Designing a minibinder against a crAss001_48 related protein

The binder covers a mostly helical surface of a crAss001_48 related protein from Enterobacteriaceae, where hydrophobic side chains lie among polar and charged ones.

Target sequence: MTQKFKDMPLYIGTLYANATLMSRATYNEFRGWTLPANEQGDEVGYLVINPQGKSNTPHAEGYASWIPKDLFESTHLLVGDVSDLPPFHQLLKAERTQLIDRIQKLVAYIGTEHFLSLDAFEQSRLNSQLDYMQSYRRELDERLIALAEAEKEKTPAA

Starting binder: MKKEKIKEIREKAGKLEKIFLKEDNIEILTKLVKGYTEHELLQVSNYLRIGIVFAQGDQDISDSKEARKEERKYRKALKKLKKAIKLAFK

Computed backbone of the complex, before any changes:
Amino acid sequence: MTQKFKDMPLYIGTLYANATLMSRATYNEFRGWTLPANEQGDEVGYLVINPQGKSNTPHAEGYASWIPKDLFESTHLLVGDVSDLPPFHQLLKAERTQLIDRIQKLVAYIGTEHFLSLDAFEQSRLNSQLDYMQSYRRELDERLIALAEAEKEKTPAA
Amino acid sequence: MKKEKIKEIREKAGKLEKIFLKEDNIEILTKLVKGYTEHELLQVSNYLRIGIVFAQGDQDISDSKEARKEERKYRKALKKLKKAIKLAFK
Repeated sequence: MTQKFKDMPLYIGTLYANATLMSRATYNEFRGWTLPANEQGDEVGYLVINPQGKSNTPHAEGYASWIPKDLFESTHLLVGDVSDLPPFHQLLKAERTQLIDRIQKLVAYIGTEHFLSLDAFEQSRLNSQLDYMQSYRRELDERLIALAEAEKEKTPAA
Repeated sequence: MKKEKIKEIREKAGKLEKIFLKEDNIEILTKLVKGYTEHELLQVSNYLRIGIVFAQGDQDISDSKEARKEERKYRKALKKLKKAIKLAFK
């Protein structure tokens, strides 16, 4: 009996990254590498910079990697251009982005015929979960408004 | 649950949803909900919650006065539904 990876517990990611569309070939040039003959240079993906990682190229501050397009887009949500904001403010916007995605997915499921086939207690629990998530979102919105107002006081008037 | 029953619940709940979006008289609404089953009323609440989330999505794309008013309309309707159910079945 061959057992590989049998005792590998599940982990979930907690990091965010900056990213931009980039072909495999362009990424290899960015790293100063020669594209191996067995790799498809025209494959579309993302240059991903993890600012919490140790730099592995002189061209970026943070850990640079390349991820195929479909994998990156299925595992990442766009937060937007937040580079001018304090790190705490960036984290709150990212948290809001994740919460909104989860709210939208739960609502999509609640709208299905399958949801109506669940027992009434499970339907009620999922509706309650949505209500709590909406309250959570409301608090994040209020905190982001307060931070934005505080940031305006630091910026000189035009 | 059978597809025919699900369709019946959705159709009946949709009619009541439209009423809750417009009618403000709680006595009328309380009387109306007595003619509905628990599953049908749950589906009305689902439609109203979906409406809230869609209105929030519209605000994220275009923060307009109309989009904020739309969200408030659905939130008000959900509050009225909860109140009407509590009064009708206490």

On the target, Ile103, Val107, Ile110 and Leu116 offer nonpolar surface, while Glu113, Asp131, Arg96 and Arg137 supply charge. The binder has 90 residues, so any higher number belongs to the target. All structures and binding outcomes here are computer predictions, not measurements. Each trial mutates the best design so far and is compared with it.

Q: What happens with leucine in place of Ile6 in the binder's helix 1 and valine in place of Ile50 in helix 3?

A: The pair is predicted to impair binding and is dropped. Ile6 originally rests against the target's Glu113 and Leu116, and Ile50 against Val107, but the variant cannot be placed reliably. Side-chain shape may matter at either site.

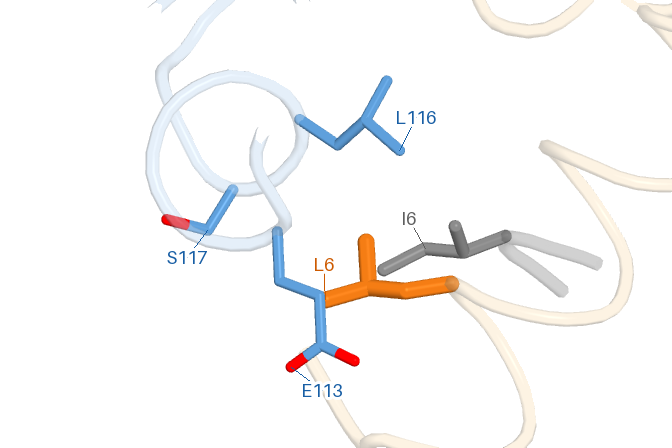
Leucine (orange, new) in place of Ile6 (gray, old), with target residues Glu113, Leu116 and Ser117 in blue. Here and below, any dashes link polar atoms that lie close in one sampled model; the text follows the consensus of the predictions, so the two can differ.

Q: How does the binder fare with leucine in place of Gln56 in helix 3, plus glutamate in place of Lys82 and valine in place of Ile85 in helix 4?

A: It scores about the same, and the starting design stays. Leu56 still touches the target's Arg137 but loses glutamine's hydrogen bonds to it and Gln134. Glu82 turns a salt bridge with Asp131 into a pairing of like charges, and the binder's Asp60 loses its bridge to Arg137. Position 85 makes no lasting contact. Gains elsewhere, including a bridge from binder Glu71 to Arg138, may compensate.

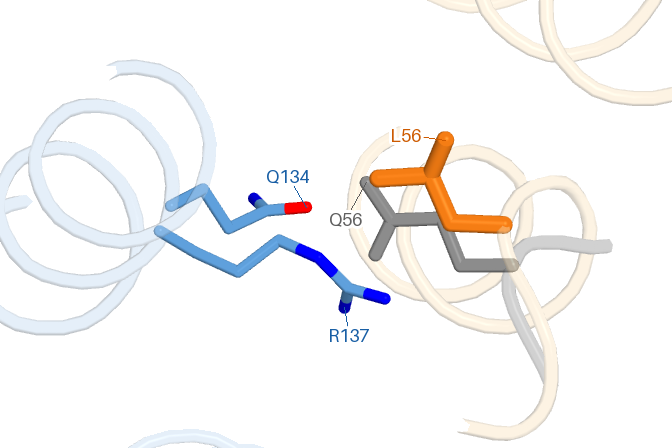
Leucine in place of Gln56, with target Gln134 and Arg137.

Q: What about serine in place of Val33 in helix 2 and alanine in place of Gly57 in helix 3?

A: The predicted effect is positive, and both are carried forward. Neither position contacts the target steadily, before or after. Alanine favors helices more than glycine does, but that is only a possible explanation.

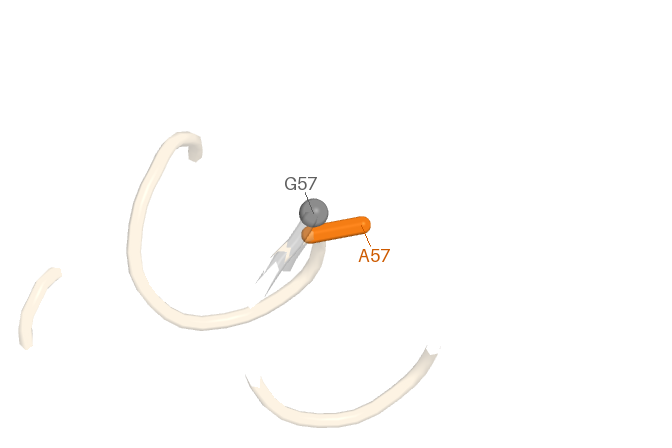
Alanine in place of Gly57, with no target residue near enough to show.

Q: What follows from threonine in place of Ile52 in helix 3 and glycine in place of Arg75 in helix 4?

A: Predicted binding is essentially unchanged, so neither is kept. Position 52 only grazes the target's Gln134 either way. Glycine removes a positive charge near Arg138, and binder Leu42 gains contact with Gln123, without evident net benefit.

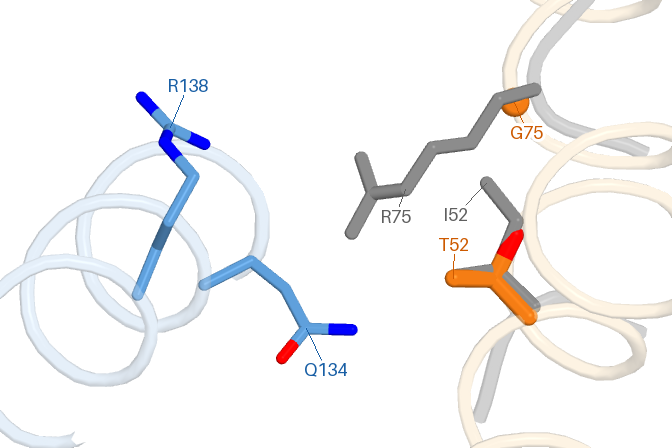
Glycine in place of Arg75 and threonine in place of Ile52, with target Gln134 and Arg138.

Q: What do asparagine in place of Arg10 in helix 1 and phenylalanine in place of Asn46 in helix 3 do?

A: They are predicted to destabilize the complex severely and are discarded. Arg10 reaches the target's Gly111 backbone, Glu113 and Leu116, while Asn46 lies against Ile110 and Phe115 and hydrogen-bonds to Asn127. The variant has no dependable binding position. Lost reach at 10 or a bulky ring at 46 could be responsible.

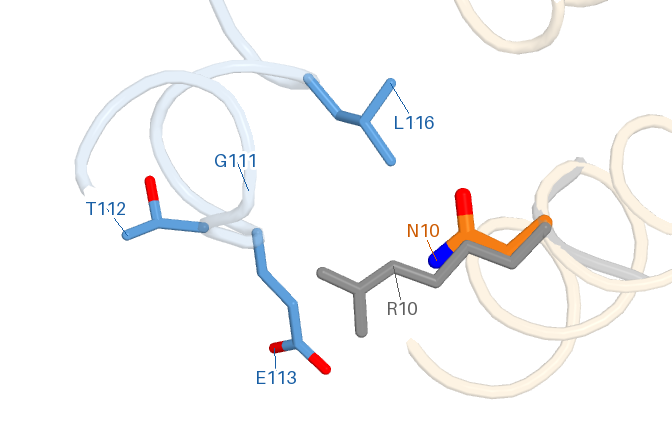
Asparagine in place of Arg10, overlaid on the earlier design's pose, with target Gly111, Thr112, Glu113 and Leu116.

Q: How do glycine in place of Ser45 and leucine in place of Tyr47, both in helix 3, compare?

A: This version scores above the best design so far and replaces it. Ser45's faint touch on the target's Asn127 disappears, and position 47 has no steady contact either way. Binder Glu38 now meets Ala120, so the benefit may be indirect.

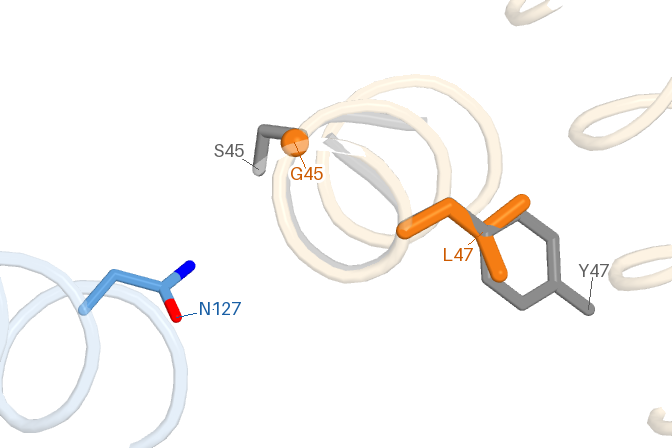
Glycine in place of Ser45 and leucine in place of Tyr47, with target Asn127.

Q: What is the effect of isoleucine in place of Leu42 in helix 3?

A: It is expected to reduce affinity, so leucine stays. Leu42 packs against the target's Ala120 and Gln123, whereas isoleucine retains only Gln123. Branching nearer the backbone probably fits this spot less well.

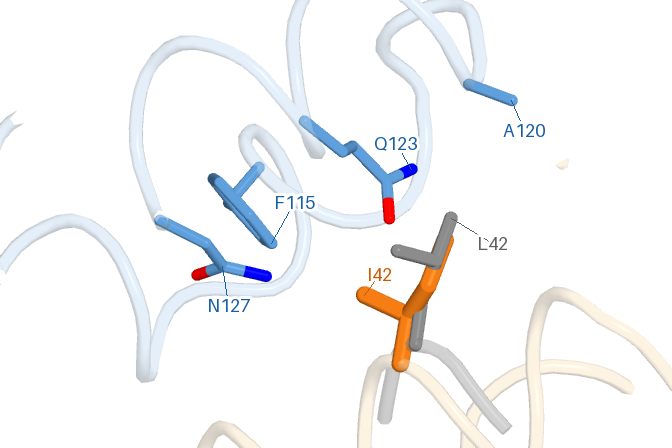
Isoleucine in place of Leu42, with target Phe115, Ala120, Gln123 and Asn127.

Q: What comes of methionine in place of Arg10 and lysine in place of Glu11, both in helix 1?

A: The predicted effect is negative, and the pair is dropped. Methionine loses arginine's hydrogen bond to the target's Gly111 backbone, its salt bridge with Glu113 and its contact with Leu116. Position 11 stays off the interface. Binder Gln43 gains a hydrogen bond to Gln123, but Ile6 and Glu38 lose packing. Arginine's polar tip is plausibly what is missed.

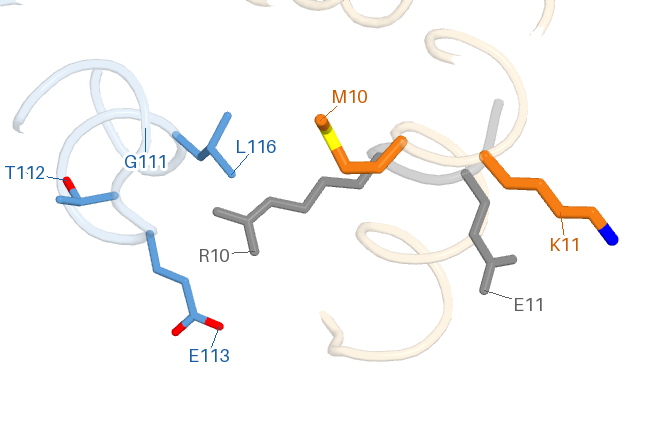
Methionine in place of Arg10 and lysine in place of Glu11, with target Gly111, Thr112, Glu113 and Leu116.

Q: And glutamate in place of Lys5, also in helix 1?

A: This scores below the best design so far and is not kept. Neither side chain contacts the target steadily, so the contacts leave the result unexplained.

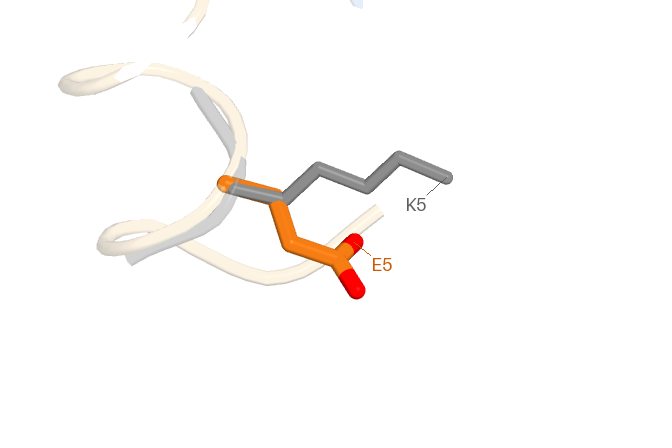
Glutamate in place of Lys5, with no target residue near enough to show.

Q: What happens with valine in place of Glu38 and tyrosine in place of His39 in helix 3, plus arginine in place of Glu70 in helix 4?

A: Together they are expected to enhance affinity, and all are carried forward. Where histidine only brushes the target, Tyr39 packs against Asp119 and Ala120 and hydrogen-bonds to the Ala120 backbone. Val38 keeps the Ala120 contact with a nonpolar side chain, and position 70 has no steady partner. Tyrosine's reach is a plausible contributor, though it is not tested alone.

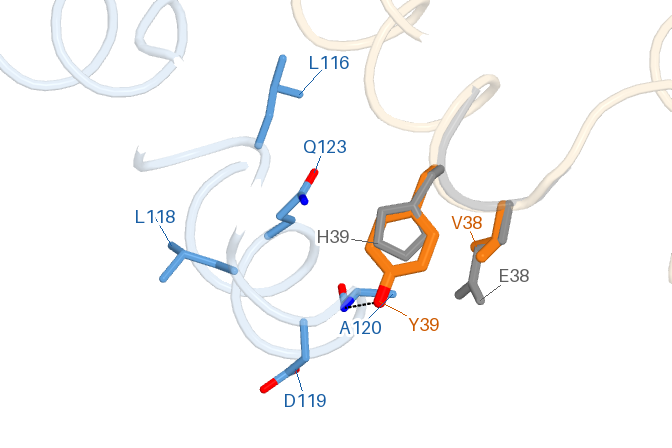
Tyrosine in place of His39 and valine in place of Glu38, with target Leu116, Leu118, Asp119, Ala120 and Gln123.

Q: How does the design respond to phenylalanine in place of Lys3 in helix 1 and valine in place of Tyr39 in helix 3?

A: It scores far below the best design so far, which stands. Position 3 just skims the target's Glu113 either way, but Val39 loses tyrosine's hold on Asp119 and Ala120. Binder Met1 and Val38 also lose contacts, although Arg10 gains a hydrogen bond to the Thr112 backbone. Valine is probably too short here.

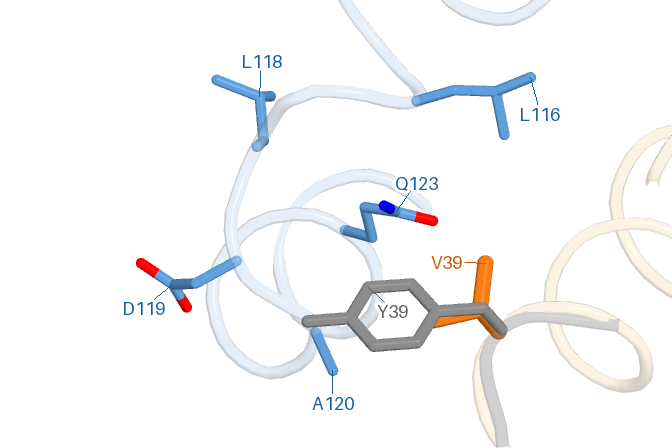
Valine in place of Tyr39, with target Leu116, Leu118, Asp119, Ala120 and Gln123.

Q: What does glycine in place of Ala13 in helix 1 do?

A: It is predicted to improve binding and is kept. The contacts do not say why: position 13 has no steady partner, binder Arg10 loses its salt bridge with the target's Glu113, and Leu42 loses contact with Ser124.

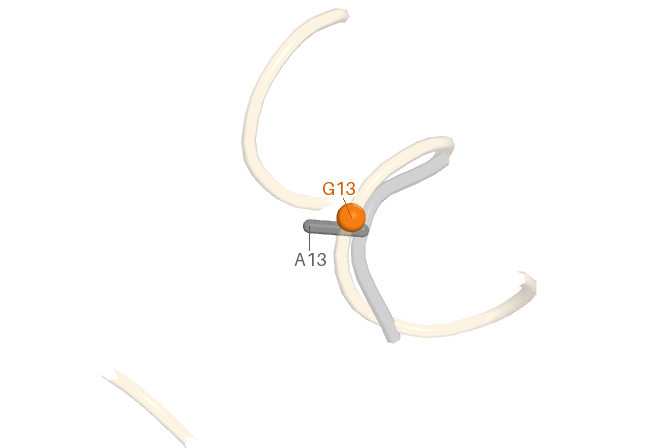
Glycine in place of Ala13, with no target residue near enough to show.

Q: What about serine in place of Val53, isoleucine in place of Phe54 and glutamate in place of Gln56, all in helix 3?

A: The set is predicted to destabilize the complex and is dropped. Ser53 keeps contact with the target's Val107 but loses Ile103. Glu56 trades hydrogen bonds to Gln134 and Arg137 for a salt bridge with Arg137, and position 54 stays off the interface. Placing polar serine on a hydrophobic patch may be the costly part.

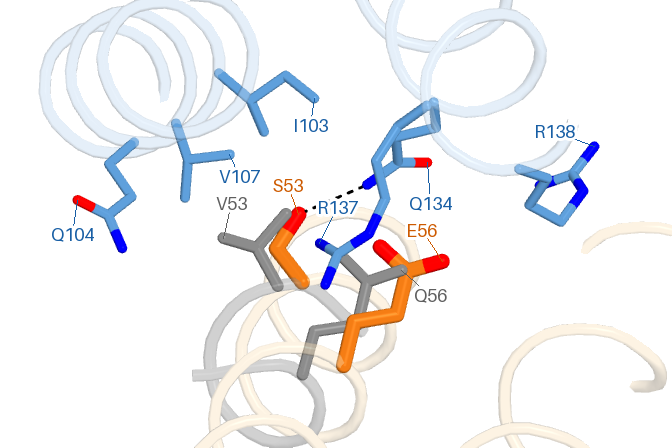
Serine in place of Val53 and glutamate in place of Gln56, with target Ile103, Val107, Gln134 and Arg137.

Q: How does phenylalanine in place of Arg49 in helix 3 fare?

A: The predicted effect is strongly negative, so arginine stays. Arg49 lies along the target's Asn127 and Leu130 and forms a salt bridge with Asp131, while the variant yields no trustworthy arrangement of the complex. A rigid, uncharged ring presumably cannot fill that role.

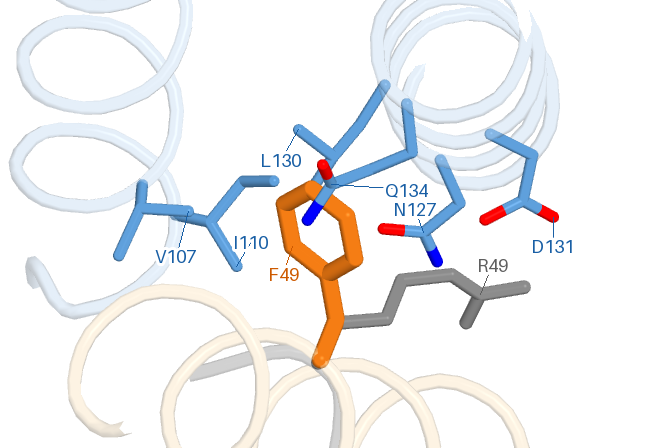
Phenylalanine in place of Arg49, overlaid on the earlier design's pose, with target Asn127, Leu130 and Asp131.

Q: What results from glutamine in place of Arg49 and asparagine in place of Phe54, both in helix 3?

A: They are expected to reduce affinity sharply and are discarded. Gln49 keeps the target's Leu130 but loses Asn127, and offers Asp131 only a hydrogen bond. Position 54 remains out of contact, and binder Arg75 no longer sits near Arg138. Both replacements of Arg49 suggest that its charge and length matter, though Asn54 may contribute here.

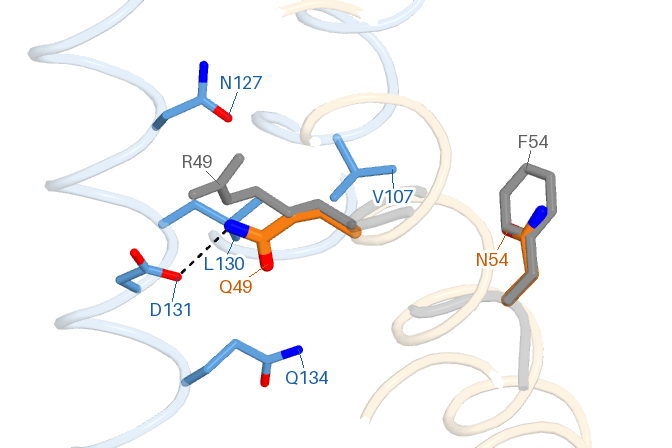
Glutamine in place of Arg49 and asparagine in place of Phe54, with target Asn127, Leu130 and Asp131.

The best design overall carries Gly13, Ser33, Val38, Tyr39, Gly45, Leu47, Ala57 and Arg70. It scores far above the start, with a confidently modelled interface.

Final binder: MKKEKIKEIREKGGKLEKIFLKEDNIEILTKLSKGYTVYELLQVGNLLRIGIVFAQADQDISDSKEARKRERKYRKALKKLKKAIKLAFK

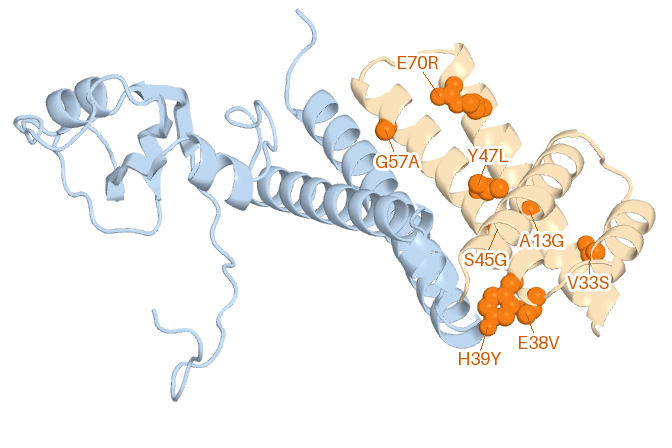
The final complex, with the target in pale blue, the binder in pale orange and side chains that differ from the start as orange spheres.

The predictions favor an interface carried mainly by the binder's helix 3, with arginine at 49 for the target's Asp131 and leucine at 42 for Ala120 and Gln123. Combined mutations also point to tyrosine at 39 beside Asp119 and Ala120, hydrophobic Ile50 and Val53 over Val107 and Ile103, and compact, polar Asn46 by Asn127. In helix 1, they support Ile6 against Leu116 and arginine at 10 reaching the Gly111 backbone.

The predictions argue against removing the charge at 49, isoleucine at 42 and glutamate at 5, and less directly against short side chains at 10 and 39 or serine at 53. Positions 56, 75 and 82 appear more tolerant, and positions with no steady target contact can still shift predicted binding in either direction.